The target is neuroglobin, an oxygen-binding globin of nerve cells. Its site is a largely helical surface, where nonpolar side chains lie among histidines and charged residues, with a few loops alongside.

Target sequence: MELPEPELIRQSWREVSRSPLEHGTVLFARLFDLEPDLLPLFQYNCRQFSSPEDCLSSPEFLDHIRKVMLVIDAAVTNVEDLSSLEEYLAGLGRKHRAVGVKLSSFSTVGESLLYMLEKCLGPAFTPATRAAWSQLYGAVVQAMSRGWGGE

The starting design is a helical minibinder of 93 residues: GEEEEREERRRRLIRALLEFMINFLIIVINAEIGPELTPERAREFRRLVREYRRAEAEEDDERLERVFDELAEFRREARAEVERRRRERREGQ

Backbone model:
Amino acid sequence: MELPEPELIRQSWREVSRSPLEHGTVLFARLFDLEPDLLPLFQYNCRQFSSPEDCLSSPEFLDHIRKVMLVIDAAVTNVEDLSSLEEYLAGLGRKHRAVGVKLSSFSTVGESLLYMLEKCLGPAFTPATRAAWSQLYGAVVQAMSRGWGGE
Amino acid sequence: GEEEEREERRRRLIRALLEFMINFLIIVINAEIGPELTPERAREFRRLVREYRRAEAEEDDERLERVFDELAEFRREARAEVERRRRERREGQ
Repeated sequence: MELPEPELIRQSWREVSRSPLEHGTVLFARLFDLEPDLLPLFQYNCRQFSSPEDCLSSPEFLDHIRKVMLVIDAAVTNVEDLSSLEEYLAGLGRKHRAVGVKLSSFSTVGESLLYMLEKCLGPAFTPATRAAWSQLYGAVVQAMSRGWGGE
Repeated sequence: GEEEEREERRRRLIRALLEFMINFLIIVINAEIGPELTPERAREFRRLVREYRRAEAEEDDERLERVFDELAEFRREARAEVERRRRERREGQ
């Protein structure tokens, strides 16, 4: 009840993680499409990006994409132990709040993650695999939301 | 053993999350106040970024935690200074 089918998560992620920048770019392109107000947050050397396309091609943002994909990879590696990490995830929620990330943005991030998985996997992104990723992401957000207590 | 492997996986996740958070905090600082940092604050910011890169390269989790805290404190202090200057300009007009 607590966690999704680990084999479905690991199997699907192996394919995605072969090209992390390509797939991470798909994720963020969708994110900016769904929530355009996030684009101004990403400024480097006092330069605002004029478009999501400009942002997604910049070397500085590509490094950010790499870090996000590494976090997902590490989460997949820990998929069977996430319940033991609830206290750390709550602390992470507090850190996200401290840097100004809104809790509502996690819903948009989740939709963007599922979109990227669908585009990468095509027919292999079965309803069962989609449900497994939705459950994993939901569990992570639920644990982090405990850290948002004052929001 | 199995317990040792679990601890290593846990450490990797925590480190990845911390590195992501530090990198994102650096991005936020640049966006909020980067253009308006004094030369002294800009030098301090660059020093903290170098400390982050060093801790990242050495996989030094305790140093990463300290750098996060220092950057968070730097942001709070520098943002207050910038906001005060912004307010003074508005009131001086």

All structures and outcomes here come from computed models of the complex, not from measurements. Each trial alters the parent sequence, meaning the best design so far.

What does L13H+N23Q do in the binder's first helix? Computed binding goes down sharply. In the parent, L13 rests against the target's A74 and N78, and N23 against its K67. The variant has no reliable placement, so its contacts cannot be read. A polar histidine may suit the leucine's spot poorly, but either substitution could be responsible, and neither is kept.

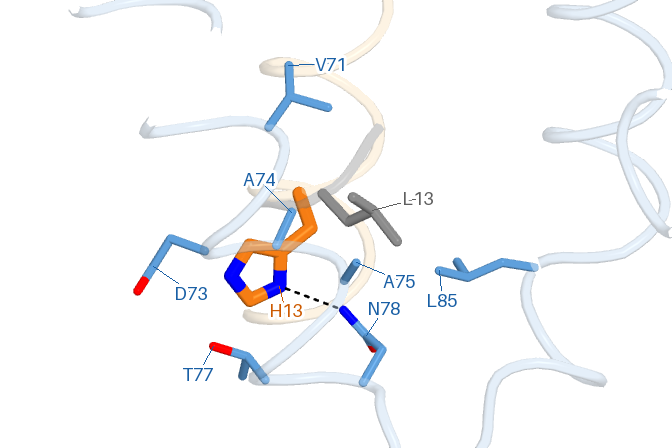
L13H near the target's A74 and N78, with the old side chain gray, the new one orange and target residues blue. Here and below, any dashes link polar atoms that lie close in one sampled model; some don't hold up in repeat predictions, and the text doesn't count them.

How does R10W+L13F, which adds aromatic rings to the first helix, fare? Computed binding is about the same, so the parent sequence stays. Binder W10 keeps the arginine's contact with target L85, reaches S84 and hydrogen-bonds to D81. Binder F13 extends beyond the target's A74 and N78 to A75, L85 and L89. There seems to be room for larger side chains, but touching more surface brings no net gain.

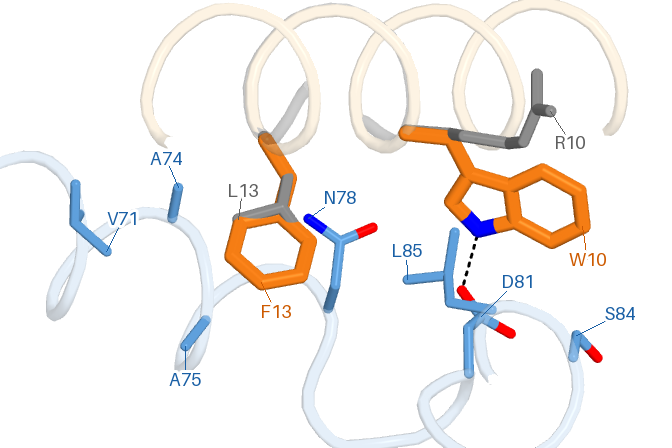
R10W+L13F among the target's A74, N78, D81, S84 and L85.

What about L13A+P35G, in the first helix and the loop after it? There is a large drop in computed binding, and the pair is discarded. In the parent, L13 meets the target's A74 and N78, and P35 meets its C46; the variant cannot be placed with confidence. Alanine offers less nonpolar surface and glycine loosens a backbone, so both may contribute.

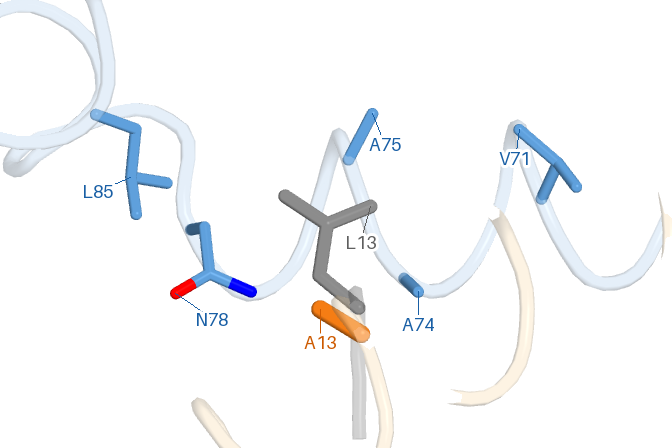
L13A overlaid on the parent's pose, beside the target's A74 and N78.

What follows from E19H+E56D, in the first and second helices? Computed binding falls steeply. The parent's E19 only grazes target K67, while its E56 forms a salt bridge with that lysine. A shorter aspartate might not reach, and histidine removes a nearby negative charge, but no dependable pose is available to check either idea. The starting design remains the parent sequence.

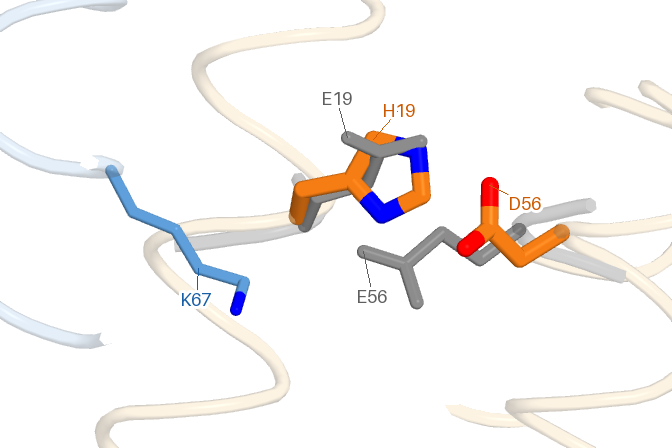
E19H+E56D around the target's K67.

How does the first helix take L17M+N23D? Computed binding goes up, and this variant becomes the parent sequence. Binder M17 retains the leucine's contacts with target V71 and L92 and adds L89. Binder D23 still lies against target K67 and gains a hydrogen bond to H64, which the binder's F24 now touches too. A flexible nonpolar chain among leucines and a carboxylate beside histidine and lysine are both plausible benefits, though this trial cannot separate them.

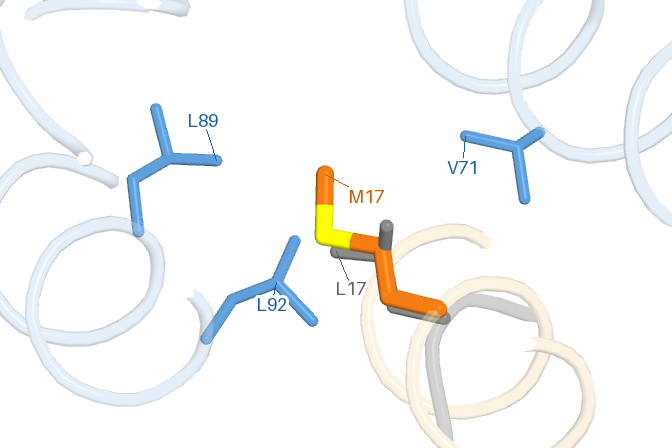
L17M with the target's V71, L89 and L92.

What happens with M21A, midway along the first helix? It lowers computed binding and is dropped. The methionine lies across the target's L92, K95 and H96, whereas alanine only brushes H96. Binder F24 also loses target H64, although binder M17 picks up target M144. A lone methyl group is probably too short to fill the space the methionine occupies.

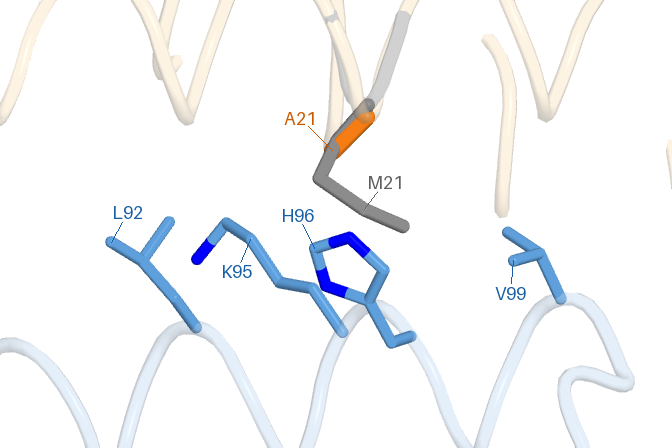
M21A facing the target's L92, K95 and H96.

Does L13V+E65D, shortening side chains in the first and third helices, make a difference? Computed binding holds roughly level, but the binder sits differently. Its residue 13 moves from the target's A74, A75 and N78 to L41 and V99. Its residue 65 trades a salt bridge with target K95 for one with K67, close to the like-charged target D63. The tie therefore says little about how these substitutions suit the original arrangement, and the parent sequence is retained.

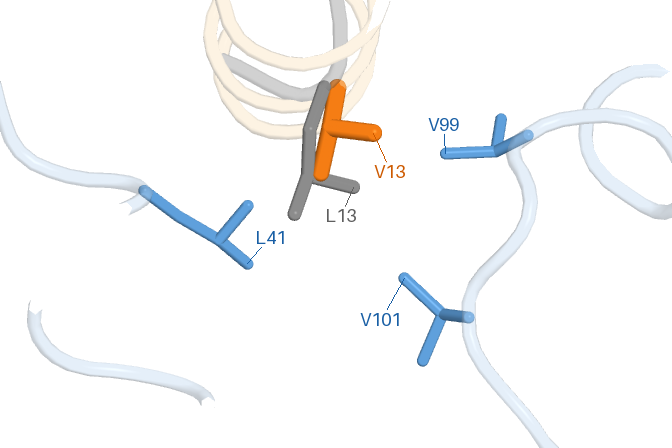
L13V near the target's L41, V99 and V101, with the parent overlaid on the variant's pose.

What comes of M21Q+I27N, placing polar amides in the first helix? Computed binding goes down, so neither is carried forward. Binder Q21 keeps the methionine's target neighbours L92, K95 and H96, and adds hydrogen bonds to H96 and the backbone of L92. Binder N27, however, only skims the target's F42, Y44 and H64, where isoleucine is well seated. As with M21A, binder F24 loses target H64 and binder M17 gains target M144. The new hydrogen bonds may not repay the lost nonpolar packing.

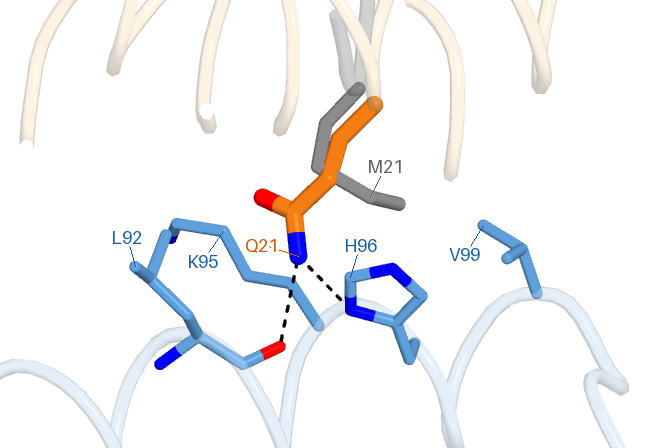
M21Q beside the target's L92, K95 and H96.

What is the effect of A31M, late in the first helix? Computed binding drops a long way, and alanine stays. Binder A31 sits against the target's L41 and Q43, but M31 appears beside its N78, D81 and L85, in a different pose. The longer chain may not fit where alanine does, so its new contacts reflect a relocated binder.

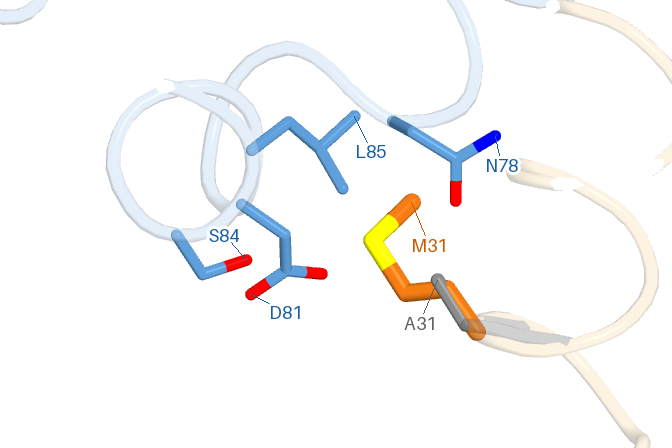
A31M near the target's N78, D81 and L85, with the parent overlaid on the variant's pose.

And V28F, about a turn earlier in that helix? This substitution sends computed binding down and is set aside. The valine touches target V99, while the phenylalanine, in another rearranged complex, meets the target's A74, A75, N78 and L85, with a backbone hydrogen bond to N78. The original pose may lack room for a ring here.

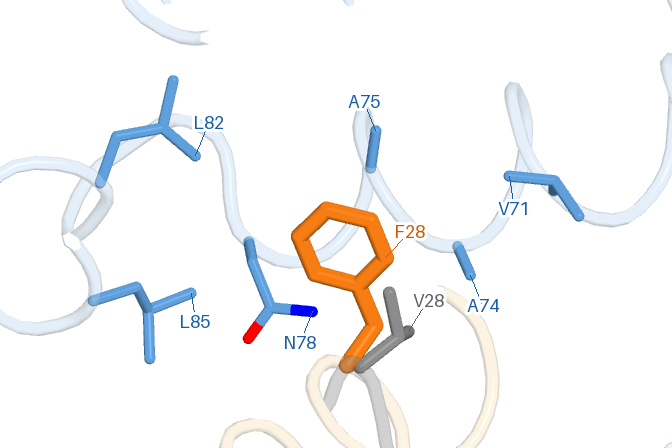
V28F near the target's A74, A75, N78 and L85, with the parent overlaid on the variant's pose.

How does F24L, also in the first helix, turn out? Computed binding rises, and the substitution joins the parent sequence. The phenylalanine contacts the target's F42, H64, V99 and V101, while leucine keeps only V99; binder I27 gains target L41. The contacts alone do not explain the rise, though a smaller nonpolar side chain might let the helix settle more comfortably.

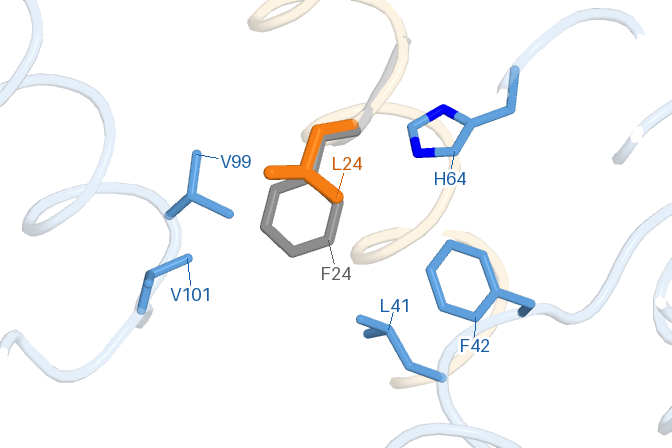
F24L among the target's F42, H64, V99 and V101.

What does R6S do near the start of the first helix? Computed binding goes far down, and the substitution is rejected. The arginine lies against target D81 and forms a salt bridge with it, while the serine variant has no trustworthy pose. Serine has neither the charge nor the reach, which suggests that this ion pair helps anchor the helix.

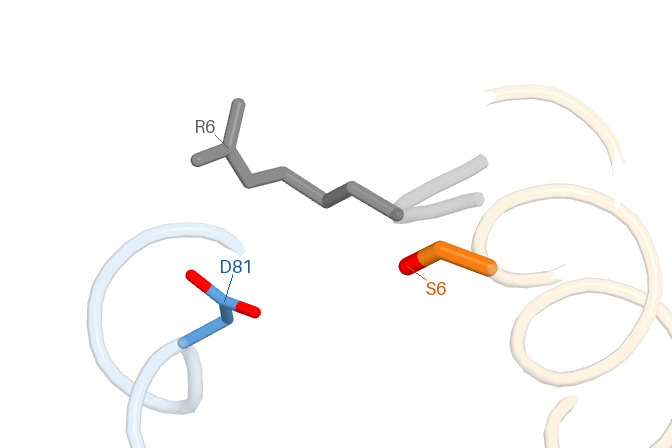
R6S overlaid on the parent's pose, next to the target's D81.

What about A72L, in the third helix? Computed binding moves up, giving a new parent sequence. Alanine has no consistent contact with the target, but leucine reaches its A98. Elsewhere, binder R10 gains a hydrogen bond to the backbone of target S84, and binder M17 loses target L89. The longer side chain probably helps by extending the nonpolar interface.

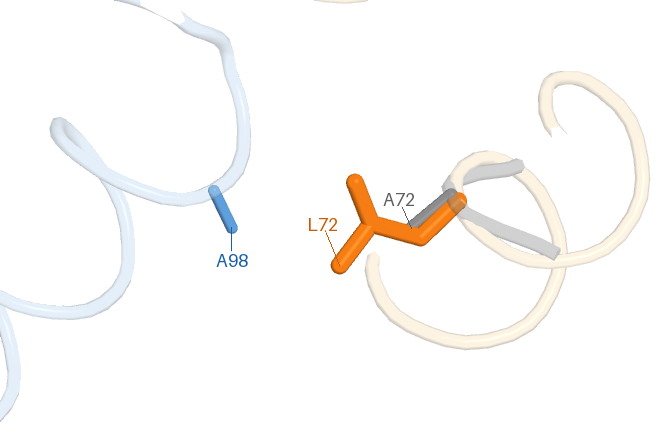
A72L with the target's A98.

How does F68Y, a turn earlier in the third helix, compare? Computed binding declines, so phenylalanine remains. Binder F68 touches the target's K95 and V99, whereas Y68 keeps only K95, and binder L72 loses target A98. Contacts of the binder's R10 and M17 shift as well. The added hydroxyl seems to disturb the third helix's packing against a nonpolar patch.

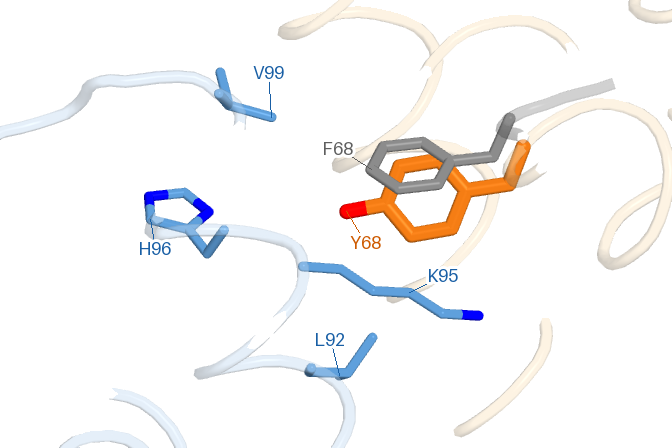
F68Y near the target's K95 and V99.

What results from F20W+E65S, in the first and third helices? Computed binding goes down heavily, leaving the parent sequence unchanged. Binder F20 contacts the target's H64, V68 and V71; tryptophan keeps the valines but exchanges H64 for L92 and H96. Binder M17 loses target V71, while binder L24 gains target H64. The serine gives up the salt bridge from binder E65 to target K95. Either the bulkier ring or the lost charge could account for the fall.

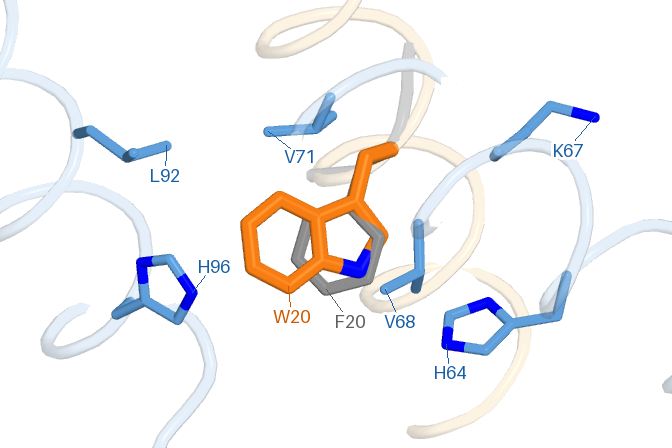
F20W among the target's H64, V68, V71, L92 and H96.

Does F45L, in the second helix, matter? Computed binding is essentially unchanged, and the substitution is not adopted. Neither side chain makes lasting contact with the target, which probably explains the indifference. Binder M17 regains target L89 and binder R10 loses its hydrogen bond to the backbone of target S84, with no evident net effect.

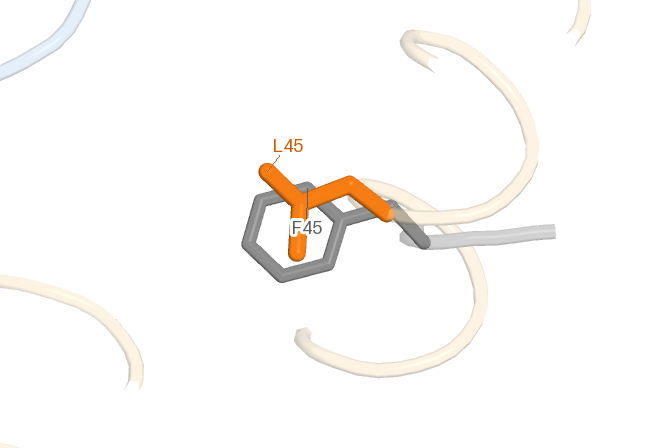
F45L, with no target residue close enough to be drawn.

What does F20Y do in the middle of the first helix? Computed binding goes up, and the substitution is kept. Tyrosine preserves the phenylalanine's contacts with the target's H64, V68 and V71, and also touches and hydrogen-bonds to H96. Tryptophan reaches H96 too, but without that bond and at the cost of H64. The hydroxyl probably helps here because it finds a partner while the ring keeps its packing.

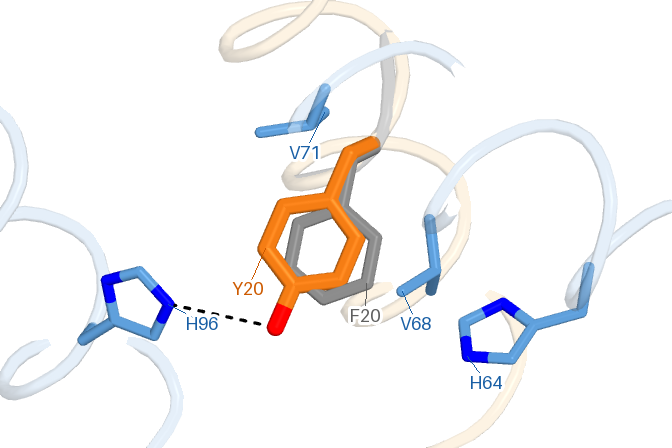
F20Y with the target's H64, V68, V71 and H96.

The best design overall carries L17M+F20Y+N23D+F24L+A72L. Its computed binding is far above that of the start, and its interface is predicted with confidence.

Final sequence: GEEEEREERRRRLIRAMLEYMIDLLIIVINAEIGPELTPERAREFRRLVREYRRAEAEEDDERLERVFDELLEFRREARAEVERRRRERREGQ

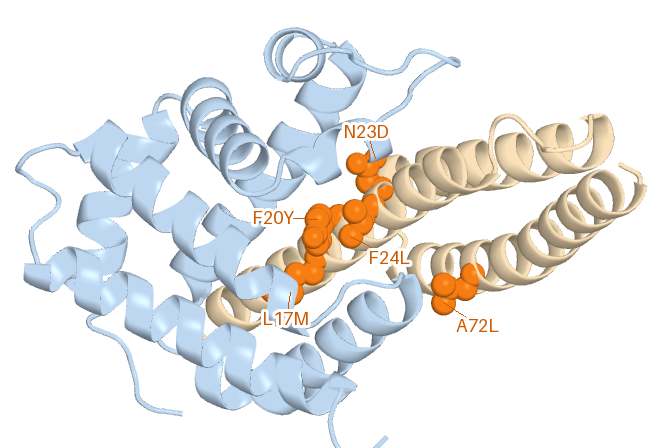
The whole final complex, with the target pale blue, the binder pale orange and side chains that differ from the start as orange spheres.

Against this target, the predictions favor a long first helix with a nonpolar face and well-placed polar partners. At its centre, they prefer tyrosine at binder position 20, spanning the target's H64 and H96, a long methionine at 21, and leucine over phenylalanine at 24. Methionine at 17 and aspartate at 23 are favored as a pair. Toward the ends, they favor arginine at 6 opposite target D81 and, on the evidence of paired substitutions only, sizeable nonpolar residues at 13 and 27.

From the third helix, binder F68 and L72 provide nonpolar cover for the target's K95, A98 and V99. The salt bridges from binder E56 and E65 to target K67 and K95 look worth keeping, although no trial isolates either. The predictions argue against shortening binder residues 6 or 21, adding a hydroxyl at 68, or adding bulk at 28 or 31, where larger side chains change the pose and lower computed binding.